# Side-chain replacements in a minibinder against an archaeal PFL domain-containing protein

The target was a PFL domain-containing protein from Archaea, or possibly one domain of it.

Target sequence: MKEEKPQIPREEEMIQKCIDPTTGRDITAEHINQRLKELEKLANNIIENAIEEFKNNPDKKRTVYEKNYWELHQKLGVGSIGPATAAAGPLMYFKMDELADNLEISREERIS

Starting binder sequence: SLRDKFKKLLKVFSKAIKKKSKKLLKELKEIYEEIKEEVEGDPEADPEEYEILFNSFILVKTAENIVNN

All structures and outcomes described here came from computation, and none was measured experimentally.

## T62M

Once T62M was made, the binder was predicted to grip the target far more loosely than the starting design, which served as the first reference. T62, on binder helix 3, had rested against target C18 and P83. The methionine variant could not be placed reliably on the target, so its contacts were unknown. A long side chain may have been too much for a space suited to threonine, and T62 was retained.

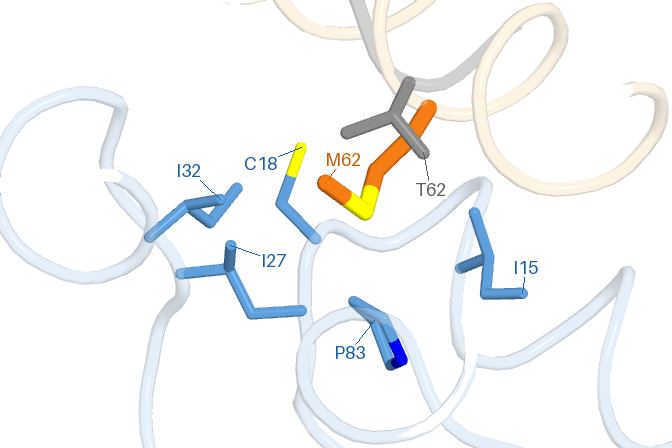
T62M near target C18 and P83, with the old side chain in gray, the new one in orange and target residues in blue. In every panel, a dashed line is a polar contact in that particular model; a bond that most other predictions lack is treated as absent in the text.

## I52L

Variant I52L brought a large loss of predicted affinity and was set aside. Binder I52 had lain against target P90, whereas leucine gave no trustworthy model of the complex. These side chains share their size and hydrophobic character but branch at different carbons, which suggested that shape mattered close to the proline ring.

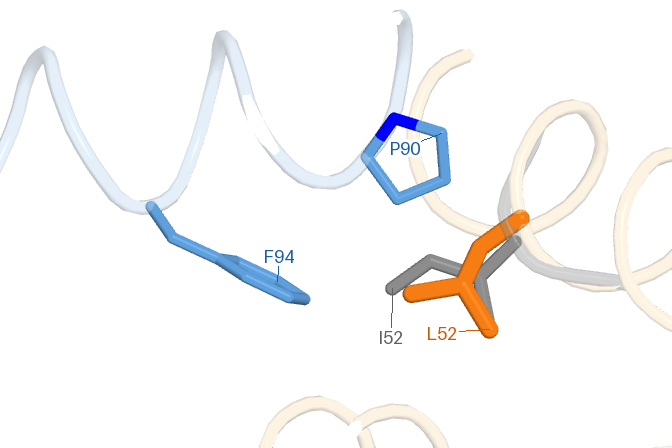
I52L laid onto the earlier design's pose, beside target P90 and F94.

## E48F

When E48F was modeled, the complex was stabilized, and this variant became the reference. The glutamate on binder helix 3 had touched target Y93. Phenylalanine kept that contact and also reached target I111 and S112. Elsewhere, binder I52 gained contact with target Y93, while binder K7 parted from target F94. A nonpolar side chain was plausibly a better neighbor for the tyrosine ring than a carboxylate, which is costly to shield from water.

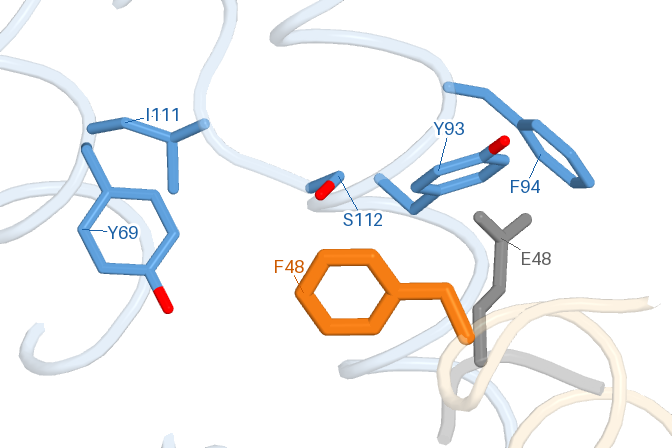
E48F with target Y93, I111 and S112.

## S14H

In all likelihood, by the prediction, S14H left the binder binding much less tightly. S14, on binder helix 1, had formed hydrogen bonds to target N33 through both its backbone and its side chain. No dependable binding geometry emerged with histidine. Its ring can also form hydrogen bonds, but may have been too bulky to do so where the small hydroxyl had fitted. Serine stayed.

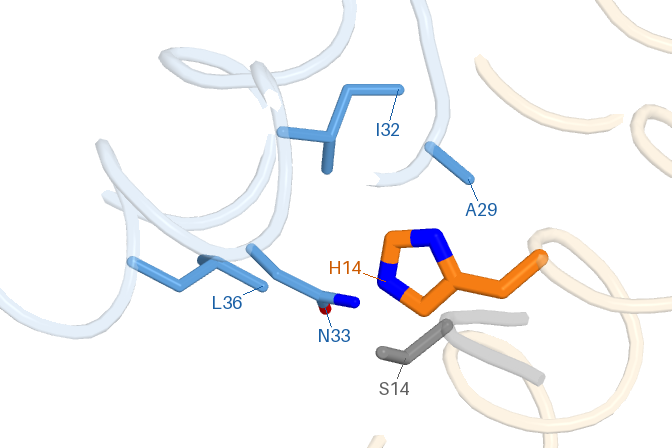
S14H among target A29, I32, N33 and L36.

## F48N, N55D and I58N

Once F48N, N55D and I58N were made together, the predicted grip was far looser than that of the reference. Binder F48 had met target Y93, I111 and S112, binder N55 had met target A86 and P90, and binder I58 had also touched A86. The variant's position on the target was unresolved. Lining this face of helix 3 with polar and charged groups probably mismatched a largely nonpolar surface, although no single replacement could be blamed. None was kept.

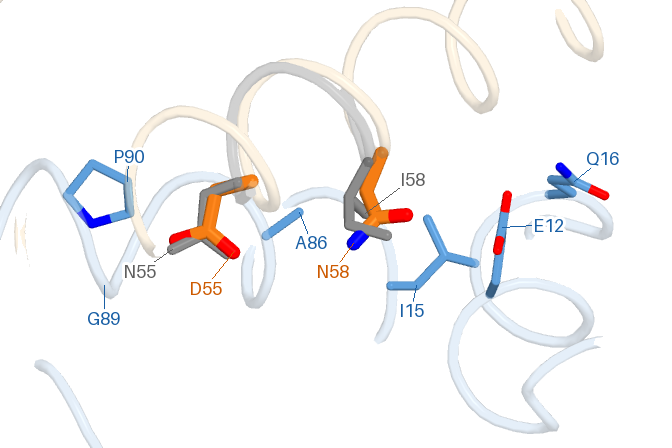
N55D and I58N near target A86, G89 and P90.

## R3A, F48L and I52G

The variant combining R3A, F48L and I52G showed a gain in predicted affinity and became the reference. On binder helix 1, R3 had touched target F94, whereas alanine lay against target Y93, F94 and D97. Binder L48 kept target Y93 but gave up I111 and S112. Binder I52 had covered target P90, Y93 and F94, whereas glycine only grazed G89 and P90.

The binder also shifted. Its L2 and F6 reached target Y93 and its K7 regained target F94, while its F6 left target F94 and its I66 left target C18. Removing bulk may have let the helices settle differently around Y93, but the gain belonged to the replacements as a group.

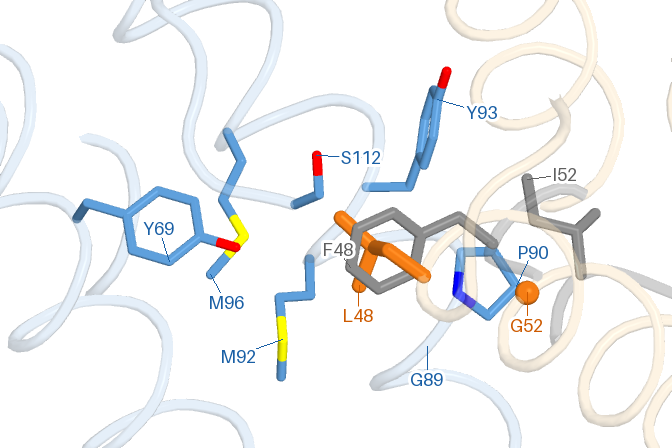
F48L and I52G with target G89, P90, M92 and Y93.

## F6Y, L10K and L59Y

When F6Y, L10K and L59Y were modeled, the complex was strongly destabilized, and the reference stood. Binder F6 had rested on target P90 and Y93, binder L10 on target A87, P90, L91 and F94, and binder L59 on target A86 and A87. The new contacts could not be established. Burying a lysine charge in that hydrophobic patch was one likely cost, though either tyrosine might also have crowded the interface.

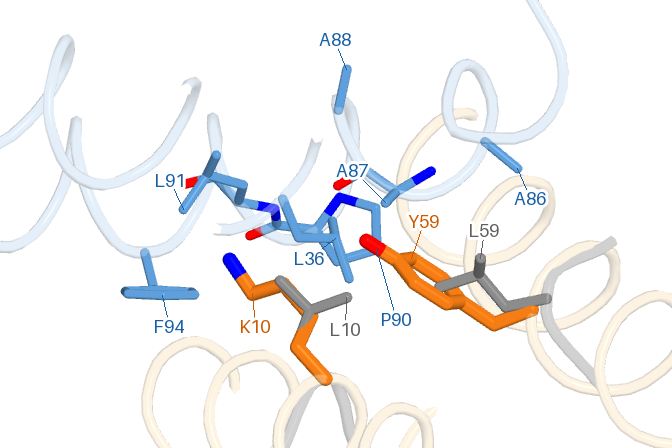
L10K and L59Y laid onto the earlier design's pose, near target A86, A87, P90, L91 and F94.

## A3R

Restoring arginine with A3R was expected to leave the binder binding less tightly, so alanine was kept. Arginine maintained contact with target F94 and D97 and formed salt bridges to D97 and D101, but lost Y93. Binder L9 and F13 gained contacts, and binder D42 paired with target R107. Binder I17, D46 and N55, however, separated from target N33, S112 and A86, respectively. Exposed salt bridges often contribute little, and here they apparently did not repay the altered packing.

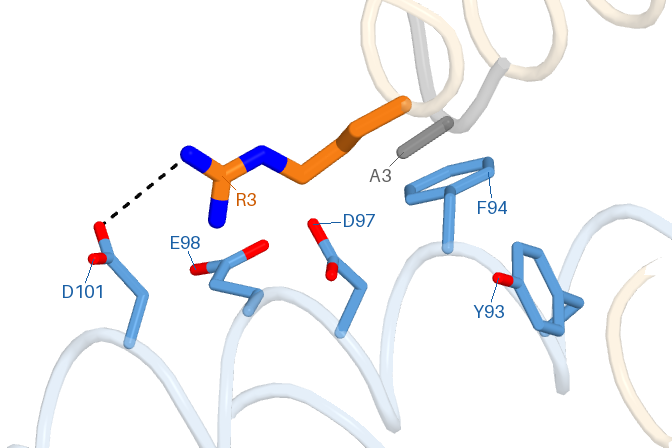
A3R beside target Y93, F94, D97 and D101.

## F6E, K7Y and I17L

With F6E, K7Y and I17L in place, the binder was predicted to hold the target far more loosely, and all were discarded. Along helix 1, binder F6 had contacted target P90 and Y93, binder K7 target F94, and binder I17 target A29, I32 and N33. The variant yielded no reliable arrangement. Exchanging an aromatic ring for a carboxylate beside P90 was a plausible cause, but its effect was not isolated.

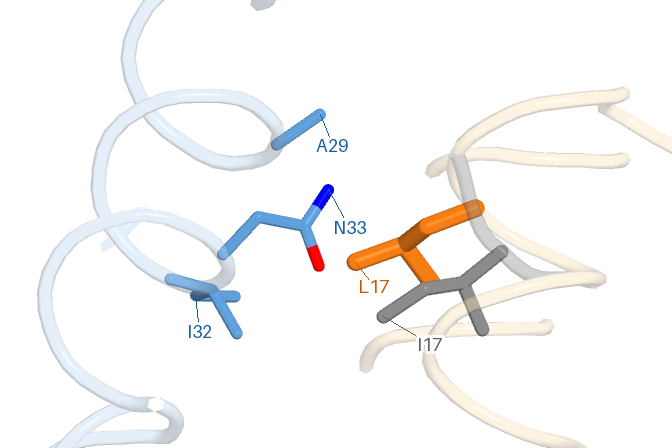
I17L with target A29, I32 and N33.

## A3Y, K7Y and D46Q

The variant carrying A3Y, K7Y and D46Q suffered a large loss of predicted affinity and was not adopted. Binder Y3 kept target Y93 and D97 but lost F94. Binder Y7 kept target F94, added L91 and hydrogen-bonded to E40, while Q46, in a binder loop, still touched target S112. The binder moved, bringing its N65 against target C18 but drawing its L2, L10 and I17 away from target Y93, F94 and N33, respectively. The added rings may have displaced helix 1 from a better position.

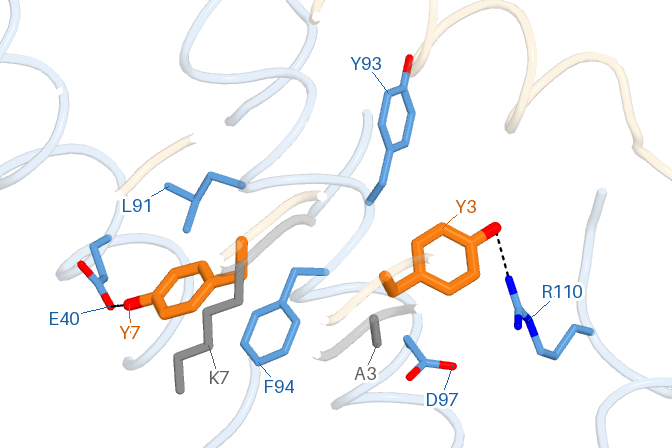
A3Y and K7Y near target E40, L91, Y93, F94 and D97.

## L48I

When L48I was modeled, the complex was destabilized, and leucine remained. Binder L48 had touched target Y93, whereas isoleucine reached target H73, M92 and M96 as well. The wider contacts did not explain the loss. Isoleucine's branch next to the backbone may have suited the helix less well.

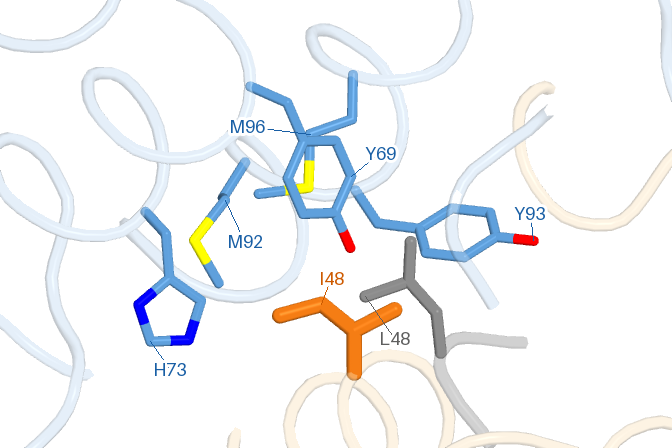
L48I among target H73, M92, Y93 and M96.

## A3L

A3L probably left the binder much less tightly bound, according to the calculation, and was rejected. Binder A3 had fitted against target Y93, F94 and D97, but the leucine variant had no well-defined placement. Together with the arginine result, this suggested that the position favored a small side chain over a larger one, whether charged or nonpolar.

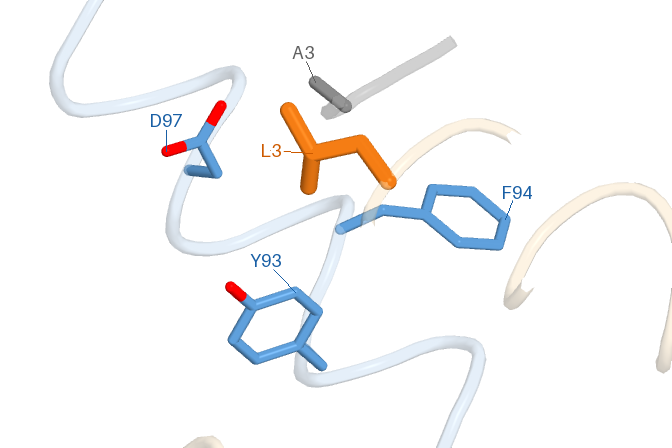
A3L beside target Y93, F94 and D97.

## L48R

Once L48R was made, the computed grip was looser than that of the reference, which was retained. Arginine lay against target Y69 instead of Y93. Binder F54 gained target I81, and binder D46 lost target S112. As with the original glutamate, a charged side chain seemed a poor partner for the surface around target Y93.

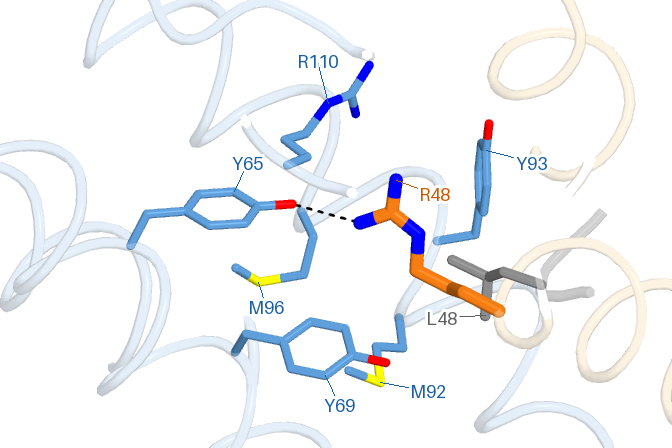
L48R with target Y69, M92, Y93 and M96.

## F6S, L10Y and D46Y

Combining F6S, L10Y and D46Y produced a steep loss of predicted affinity, and the reference was unchanged. Binder S6 kept target P90 but lost Y93. Binder Y10 lost target P90, while reaching L36 and E40 and hydrogen-bonding to the L36 backbone. Binder Y46 gave up target S112 and found no lasting partner. As the binder shifted, its L9 and N65 gained contacts and its I17 and N55 lost some. Poorer coverage of target P90 and Y93 may have outweighed the new hydrogen bonds.

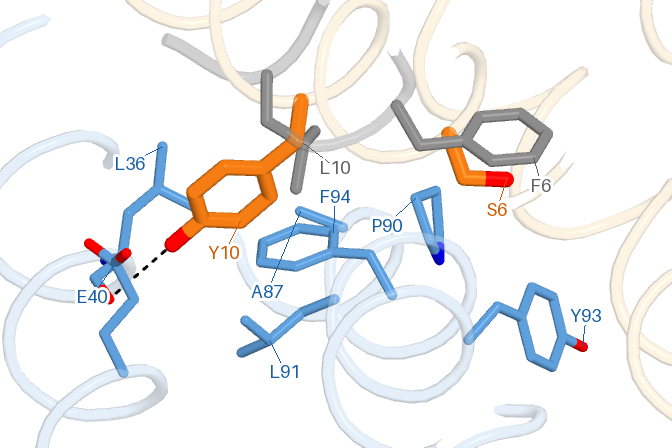
L10Y and F6S near target L36, E40, P90 and Y93.

## E51I

When E51I was modeled, the complex was stabilized, and the variant became the reference. The glutamate on binder helix 3 had made no persistent contact in the preceding reference, whereas isoleucine lay against target V78. Binder L48 also gained target M92, binder F54 reached target I81, and binder N55 hydrogen-bonded to the backbone of target S80. Binder A3 and F13 lost target D97 and L36, respectively. The new hydrophobic contact appeared to seat helix 3 along the target loop from V78 to I81.

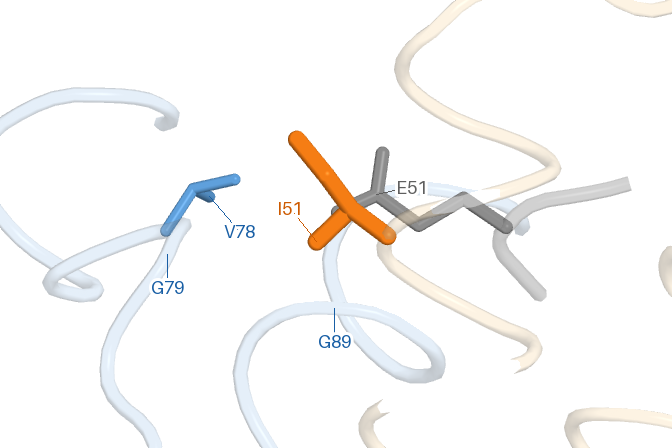
E51I with target V78, G79 and G89.

## A3R in the presence of I51

Made in the new reference, A3R was predicted to leave the binder binding far less tightly, and alanine again stayed. Arginine formed salt bridges with target D97 and D101, but lost alanine's contacts with Y93 and F94. Although binder L9 gained target P90, binder I17, I51 and F54 parted from target N33, V78 and I81, respectively. A long side chain on helix 1 thus seemed to disturb packing on helix 3 as well.

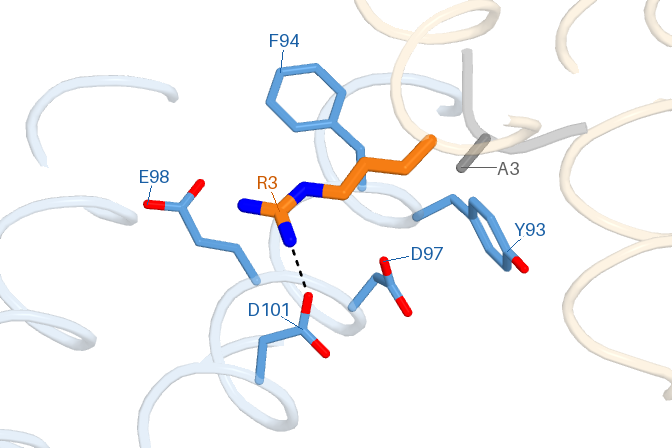
A3R in the I51 binder, near target Y93, F94, D97 and D101.

## D46Q

Once D46Q was made alone, the binder was predicted to grip about as tightly as the reference, and aspartate was kept. Both side chains touched target S112 from the binder loop, so the charge there appeared unimportant. This hinted that the earlier loss with A3Y, K7Y and D46Q had arisen from one or both tyrosines.

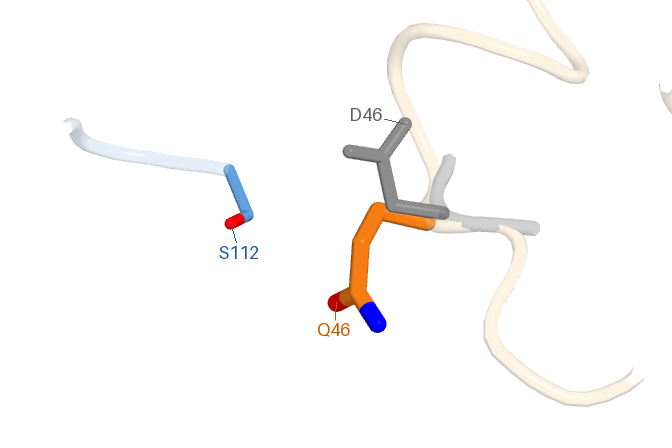
D46Q beside target S112.

## The resulting design and the target's preferences

The best design was the reference established by E51I. It differed from the start by R3A, E48L, E51I and I52G, and was predicted to bind far more tightly, with a confidently modeled interface.

Final binder sequence: SLADKFKKLLKVFSKAIKKKSKKLLKELKEIYEEIKEEVEGDPEADPLEYIGLFNSFILVKTAENIVNN

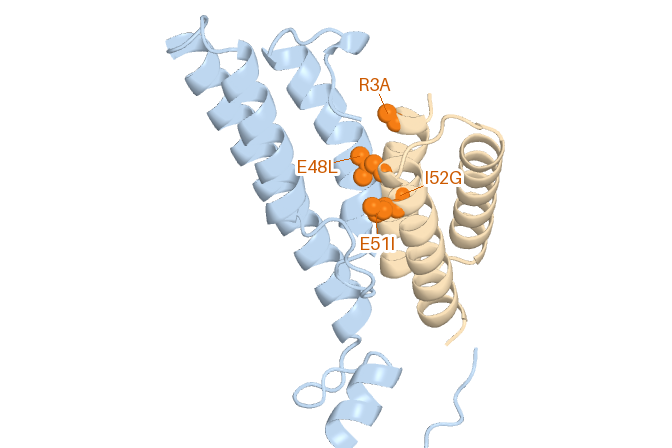
The whole final complex, with the target in pale blue, the binder in pale orange and the side chains that differ from the start as orange spheres.

The predictions favored a close, mostly nonpolar fit over target A86, A87, P90, L91, Y93 and F94. On binder helix 1, aromatic F6 and aliphatic L10 covered much of this patch, while F13 and I17 met target I32 and the small, polar S14 hydrogen-bonded to target N33. On binder helix 3, the preferred residues were leucine at 48 against target M92, Y93 and M96, isoleucine at 51 against target V78, and compact threonine at 62 against target P83. Binder N55 supplied hydrogen bonds to the target backbone at S80 and G89, and binder I58 and L59 covered target A86. Alanine was favored at binder position 3. The evidence for glycine at 52, like that for binder F6, L10, I17, N55, I58 and L59, came only from combined replacements.

The predictions disfavored added bulk at binder positions 3, 14 and 62, leucine in place of isoleucine at 52, isoleucine or a charge at 48, and combinations that turned the nonpolar face polar. They favored keeping both helices closely seated over gaining salt bridges or hydrogen bonds at the expense of that fit.